# Designing a minibinder against a chemotaxis methylesterase

How can a small helical protein cover an oily patch bordered by charges of both signs? This site on the Aeoliella chemotaxis response regulator protein-glutamate methylesterase has a nonpolar center, glutamates on one side, arginines on another, and a neighboring loop with exposed backbone.

Target, possibly a single domain of the protein: MPSDHVLIVDQSSESREVLTALLARTGALTIEASRACDALSLAEQHRPQLIVLDTDSDSTSNREATRALTAAARRNNTPIVLLGKIAGQEVPQNPSDLLPKPYHYRHLIRRIEDVLEQRRAA

Starting binder, 66 residues: MFKFTARELFRLLRKYLPNDPDTIETLDFIASKFSGASDETLYKLFVVIGKNHLGDEKFDEFMKAN

Computed backbone of the complex, before any changes:
Amino acid sequence: MPSDHVLIVDQSSESREVLTALLARTGALTIEASRACDALSLAEQHRPQLIVLDTDSDSTSNREATRALTAAARRNNTPIVLLGKIAGQEVPQNPSDLLPKPYHYRHLIRRIEDVLEQRRAA
Amino acid sequence: MFKFTARELFRLLRKYLPNDPDTIETLDFIASKFSGASDETLYKLFVVIGKNHLGDEKFDEFMKAN
């Protein structure tokens, strides 16, 4: 059966494992990247229905790659959920695309399910 | 460094998190899913979950208290 694919971009392998396990409960498959620059290639290759990007990465190169990934997602009409701080450099096109820390996993998963449901209904 | 079982780690997190059914169910699922993981992996998971739910500052304060 075709499943929704969610690209998870997060430097922490443990964080990705938790998200993968939680998303598997919803029937979604995950594609993982540790860095935003790697995620751009994966997004083009796999065409995920949603990108989840953790912006708490502490590298300056991650900030530049994050902008590139966000811009590419916008061009491809791929929704992106940003986790973490609102950076003054990138304002989300849709305020619901940002989930600031601290957050509860139930709110993150509900946000992801809502986005995926909207795409399926479109 | 502290050495905790998965149950002890998630009990500590529940002390500092909202006591609502969805949060409890989610934490219980994660504890069950990773119950066979190494102590090192469980500790790393505890840190990730704690920081996401408390924020870095409050999590660091929690760790100092324990």

The binder meets the site mainly through helices 2 and 3. Mutations always refer to the binder, and each design is built on and compared with the incumbent, the best so far. All structures, and all verdicts on binding, come from computation rather than experiment.

## 1. What does F29->I/N52->L/L54->F do?

Prediction: The combination is neutral, and the starting binder stays. I29 reaches target A21 but lacks phenylalanine's contact with target L22 and R25. L52 gives up side-chain hydrogen bonds while keeping the backbone bond to target Y103, and F54 only grazes target P102. A new salt bridge from binder D22 to target R25 may offset the losses.

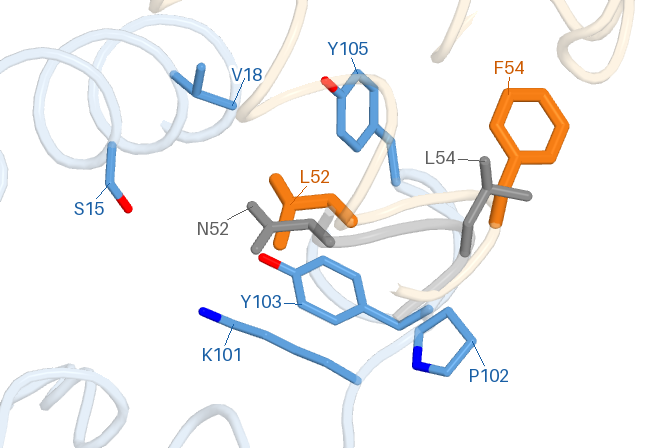
N52->L and L54->F near target K101, P102, Y103 and Y105, with old side chains gray, new ones orange and target residues blue. Here and below, any dashes link polar atoms that lie close in one sampled model; the discussion ignores those that don't recur across predictions.

## 2. How does K44->I/N52->A/L54->F fare?

Prediction: It underperforms in silico, with no reliable bound structure. Isoleucine removes a positive charge beside target E14, and alanine cannot make asparagine's side-chain hydrogen bonds to target K101, Y103 and Y105. Either loss could matter.

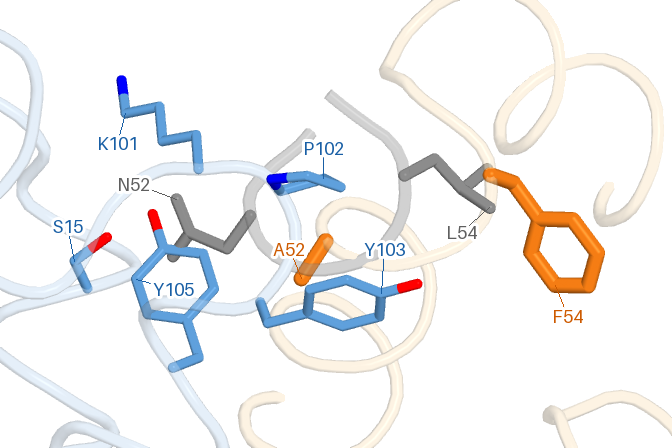
N52->A and L54->F near target P102, Y103 and Y105.

## 3. What follows from N52->D/H53->D?

Prediction: The pair is strongly deleterious, leaving the binding mode uncertain. The original residues hydrogen-bond to the target around Y103 and Y105. Aspartate side chains normally cannot donate such bonds, and adjacent negative charges are probably costly to bury.

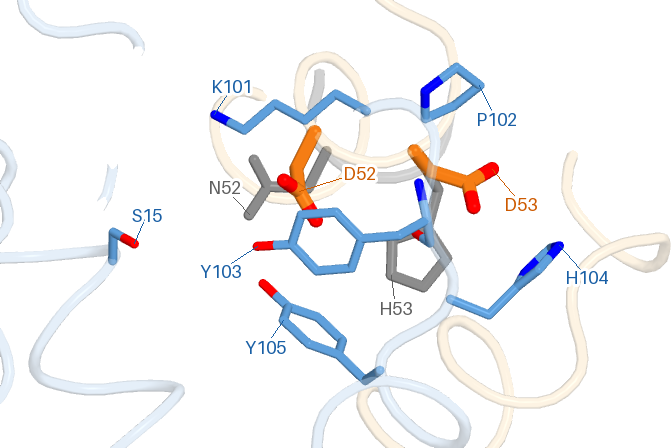
N52->D and H53->D overlaid on the earlier pose, near target Y103, H104 and Y105.

## 4. What is the effect of D20->L/E25->G/N52->Q?

Prediction: Affinity is expected to fall sharply, and no dependable pose emerges. D20 has little contact to lose, but glycine removes the salt bridge to target R25 and may loosen helix 2. Glutamine may overshoot asparagine's partners.

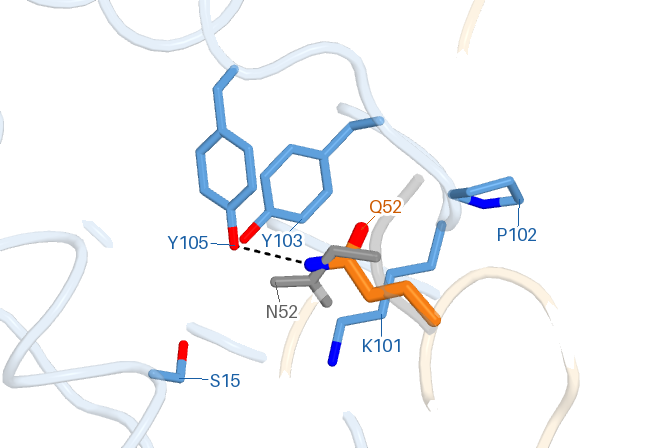
N52->Q near target K101, Y103 and Y105.

## 5. How does P18->A/L54->M compare?

Prediction: The modelled interface improves, and this becomes the incumbent. A18 loses proline's contact with target H104, while M54 merely brushes target P102. Binder T26, V48 and N52 gain contact with target L22, E14 and Y105, respectively, but binder I30 and H53 lose interactions. The binder may settle differently, though the contacts give no clear explanation.

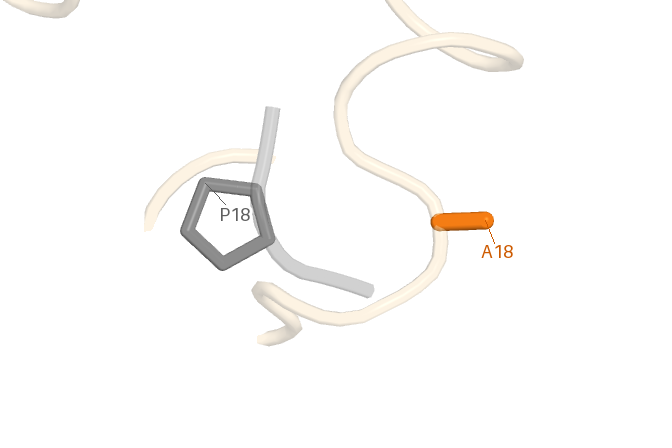
P18->A, with the old binder overlaid on the new pose and no target residue close enough to draw.

## 6. What does T41->S/V47->A/N52->S bring?

Prediction: The set is computed to be favorable and is carried forward. Positions 41 and 47 have no consistent target contact before or after. S52 keeps the backbone-to-backbone bond with target Y103, also hydrogen-bonds to that residue's backbone, and rests against target Y105. A compact hydroxyl may suit this spot, although serine's share of the gain is not isolated.

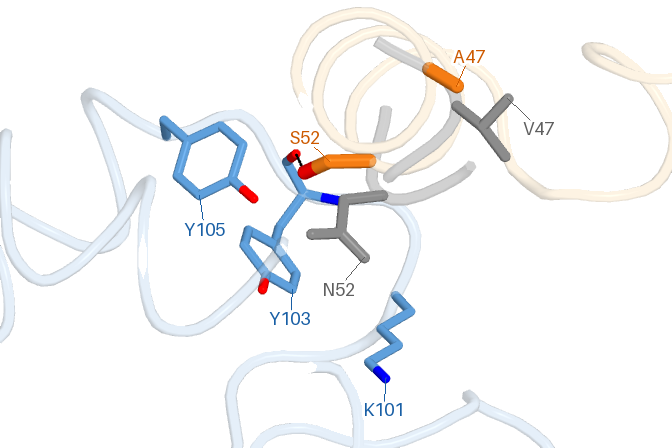
N52->S and V47->A with target K101, Y103 and Y105.

## 7. What happens with M1->S/D20->A/L45->K?

Prediction: These mutations are expected to enhance affinity and join the incumbent. K45 keeps leucine's contacts with target E14 and E17, reaches target V18, and forms a salt bridge with E17. Its hydrocarbon stem and charged tip plausibly suit this boundary between oily and acidic surface. Position 1 stays off the interface, and A20 gives up a hydrogen bond to target H104.

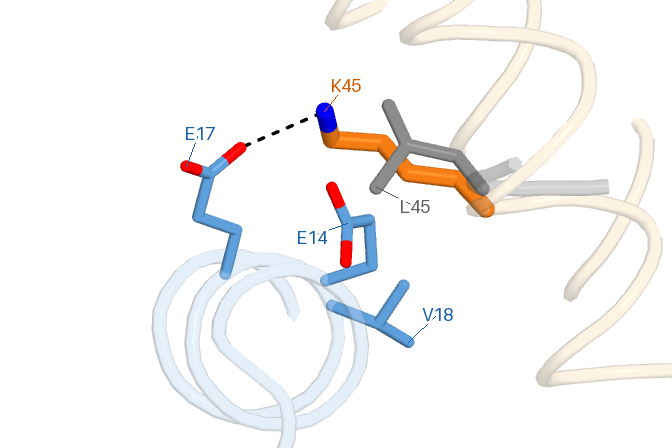
L45->K beside target E14, E17 and V18.

## 8. What comes of E25->K/F34->I?

Prediction: The modelled interface deteriorates badly. K25 replaces the salt bridge to target R25 with a like charge, and I34 loses the phenyl ring's contact with target E17 and A21. Neither new residue engages the target steadily, so both may contribute.

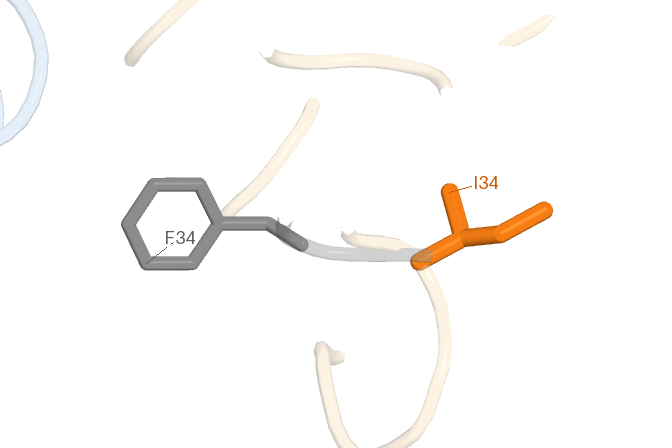
F34->I, with the old binder overlaid on the new pose and no target residue within drawing range.

## 9. How does D22->Y/S52->V/G55->I perform?

Prediction: It is computed to be unfavorable. Y22 hydrogen-bonds to target R106, but both it and binder H53 lose hold of target H104. V52 keeps the backbone pairing with target Y103 but lacks serine's hydroxyl. Added contact between I55 and target P102, and a salt bridge from binder D56 to target K101, apparently fail to compensate.

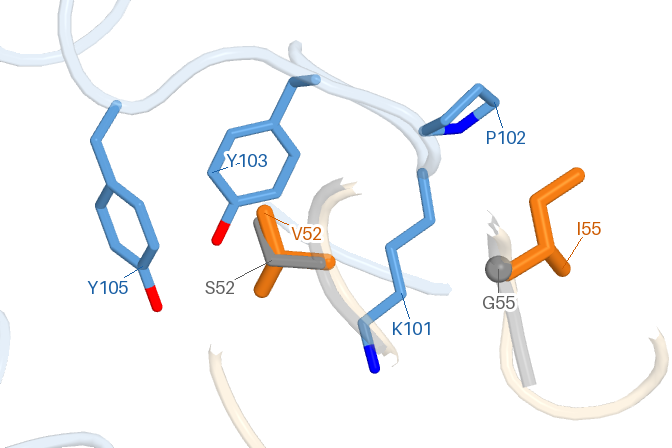
S52->V and G55->I near target K101, P102, Y103 and Y105.

## 10. What does I30->E/K45->S change?

Prediction: The design underperforms severely in silico and cannot be placed with confidence. Glutamate puts a charge where isoleucine covers nonpolar target V18, and serine cannot reproduce lysine's salt bridge to target E17. Both plausibly undermine the same patch.

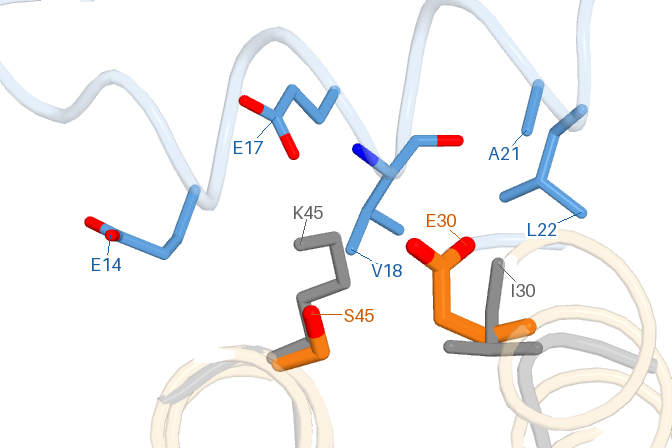
K45->S and I30->E overlaid on the earlier pose, near target E14, E17, V18, A21 and L22.

## 11. Where does T23->V/T26->V/S52->N lead?

Prediction: Affinity is expected to drop. V26 preserves threonine's contacts with target L22 and Y105, and N52 again hydrogen-bonds to target Y103 and Y105. However, V23 loses a faint contact with target H104, and binder H53 disengages from it too. That loss may outweigh asparagine's bonds.

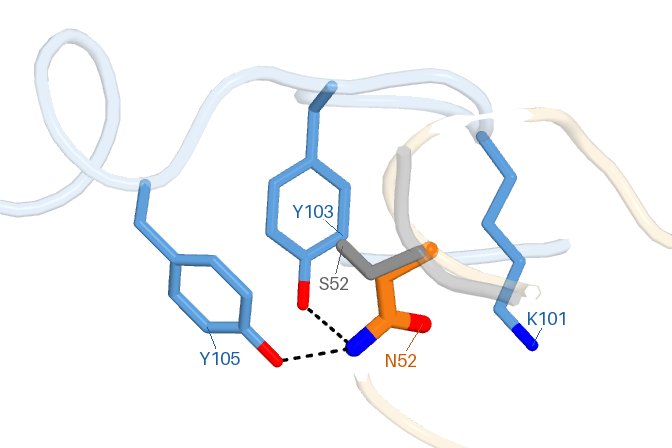
S52->N near target K101, Y103 and Y105.

## 12. What results from K33->E/S52->P?

Prediction: The pair is computed to be highly unfavorable. E33 retains little of lysine's contact with target A21 and adds negative charge near an acidic region. P52 keeps the backbone bond to target Y103, but it has no hydroxyl and may strain helix 3.

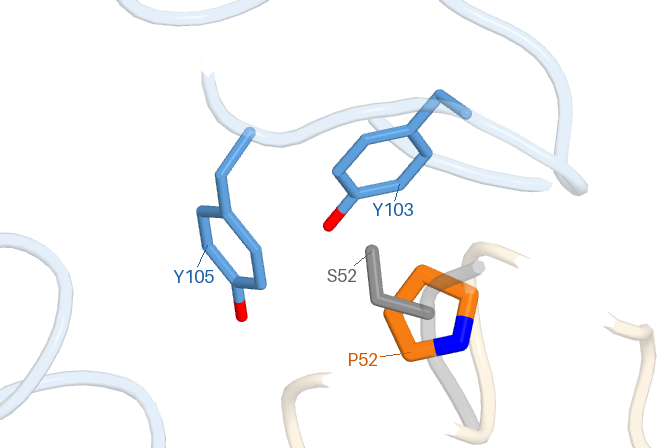
S52->P beside target Y103 and Y105.

## 13. How does D22->E/T23->R/K44->L turn out?

Prediction: It is markedly deleterious, with no trustworthy complex. Glutamate lengthens the side chain that bonds to target H104, arginine brings positive charge toward target R106, and leucine removes the charge beside target E14. Their effects cannot be separated.

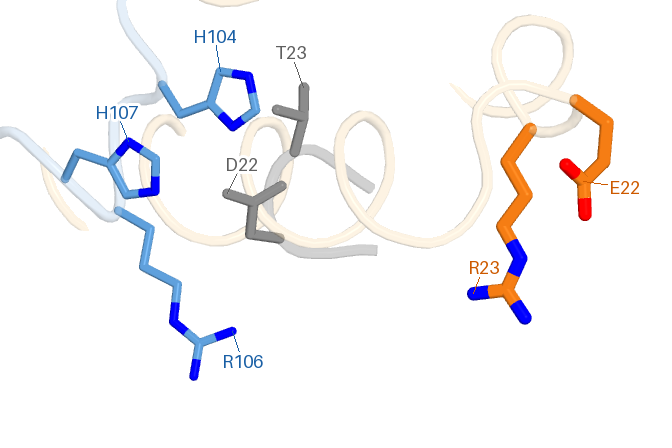
D22->E and T23->R overlaid on the earlier pose, near target H104, R106 and H107.

## 14. What about E25->N/K44->T/I49->V?

Prediction: The modelled interface deteriorates. N25 loses the salt bridge to target R25, and the shorter V49 only skims target V18 and Y105. T44 still touches target E14, which gains a hydrogen bond from binder S41 and a salt bridge from binder K45, apparently too little to make up the difference.

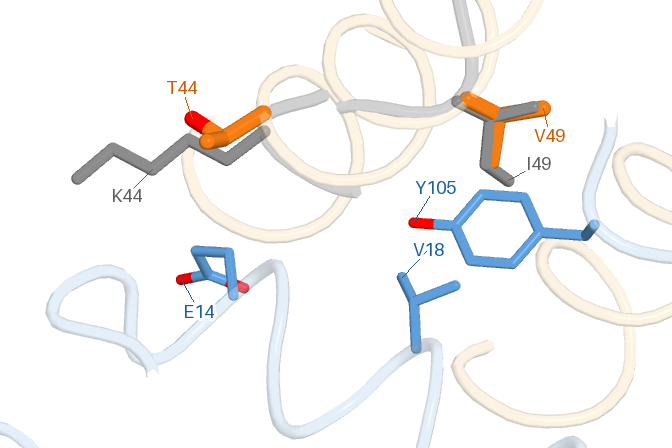
I49->V and K44->T near target E14, V18 and Y105.

## 15. What does D22->Q/F34->Y/H53->N yield?

Prediction: The design underperforms the incumbent in silico. Q22 and N53 both lose their predecessors' hydrogen bonds to target H104, a likely cause. Y34 trades phenylalanine's packing for a hydrogen bond to the backbone of target E17.

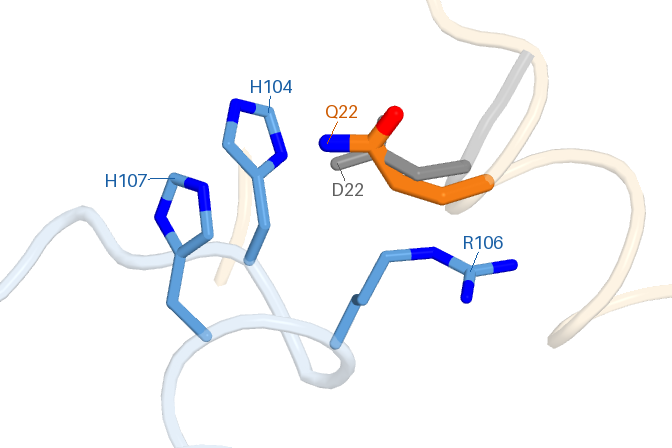
D22->Q near target H104, R106 and H107.

## 16. What is the outcome of K15->E/A18->K/A20->S?

Prediction: Affinity is expected to stay about the same, and the incumbent remains. None of these positions contacts the target consistently before or after, which probably explains why even a charge reversal is tolerated.

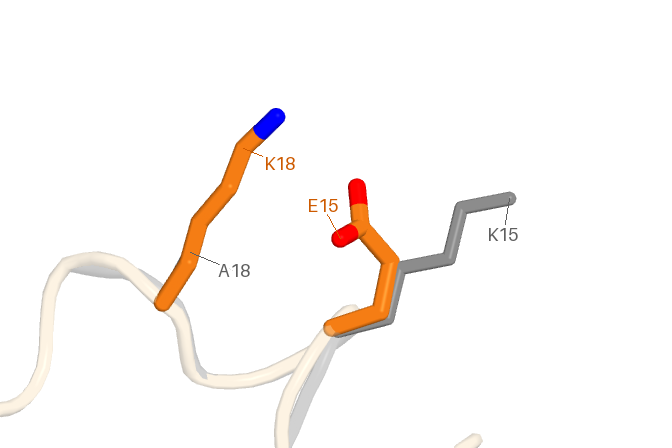
K15->E and A18->K, with no target residue near enough to draw.

## 17. How does F29->H/K33->F/F34->Y behave?

Prediction: The set is neutral and is not carried forward. H29 and Y34 preserve the original rings' contacts and add hydrogen bonds to the backbones of target A21 and E17, respectively. F33 touches target A21 and A24, while binder V48 leaves target E14. Other rings seem acceptable here, but the extra bonds bring no net gain.

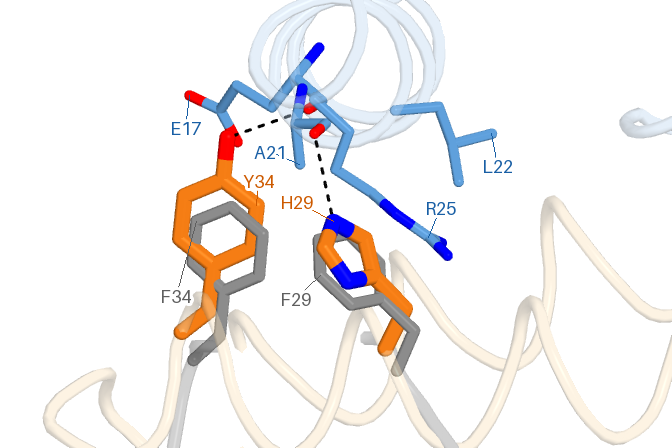
F29->H and F34->Y with target E17, A21, L22 and R25.

## 18. What happens with F29->K/K45->P/I49->L?

Prediction: A large reduction in affinity is expected, and the pose is unresolved. Lysine replaces a ring with a positive charge beside target R25. Proline removes the salt bridge to target E17 and probably distorts helix 3, while leucine reshapes the contact with target Y105.

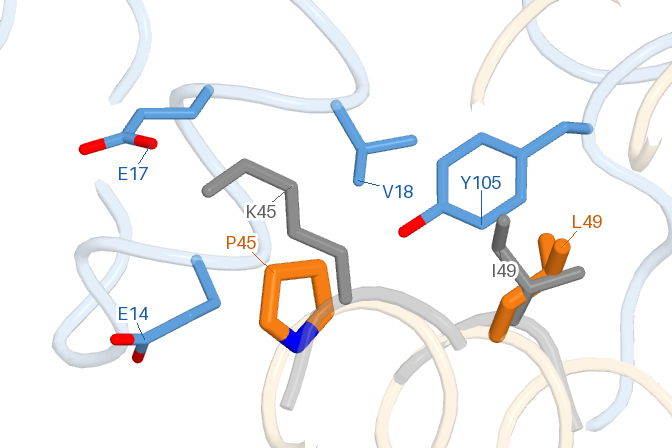
K45->P and I49->L overlaid on the earlier pose, near target E14, E17, V18 and Y105.

## Which design is best overall?

Design 7, carrying M1->S/P18->A/D20->A/T41->S/L45->K/V47->A/N52->S/L54->M, far outperforms the starting binder in silico and has a confidently modelled interface.

Final sequence: SFKFTARELFRLLRKYLANAPDTIETLDFIASKFSGASDESLYKKFAVIGKSHMGDEKFDEFMKAN

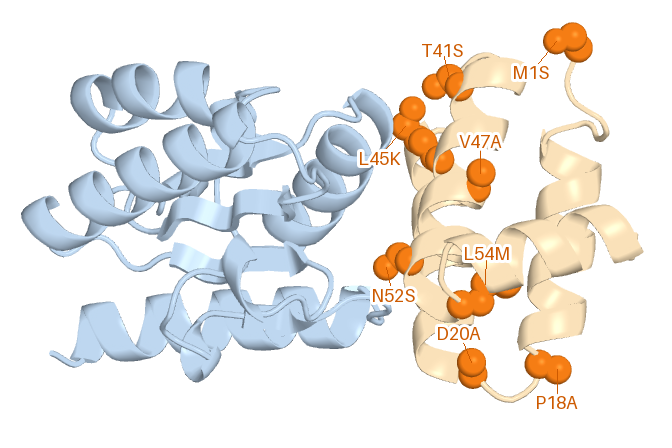
The final complex, with the target pale blue, the binder pale orange and side chains that differ from the start as orange spheres.

## What does this target want from a binder?

Because the mutations come in groups, these preferences are inferences. The predictions favor covering target V18, A21, L22 and Y105 with binder T26, F29, I30 and I49, helped by K33 and an aromatic ring at 34. Around that center they favor complementary charges: binder E25 against target R25, and binder K44 and K45 beside target E14 and E17.

At the target's loop, they favor serine at binder position 52, bonded to the backbone of target Y103, with binder D22 and H53 both holding target H104. Binder positions 15, 18 and 20 appear permissive.

The predictions argue against removing or reversing those complementary charges, burying an acid at binder position 30 or 52–53, putting proline in helix 3, and giving up target H104 for contacts elsewhere.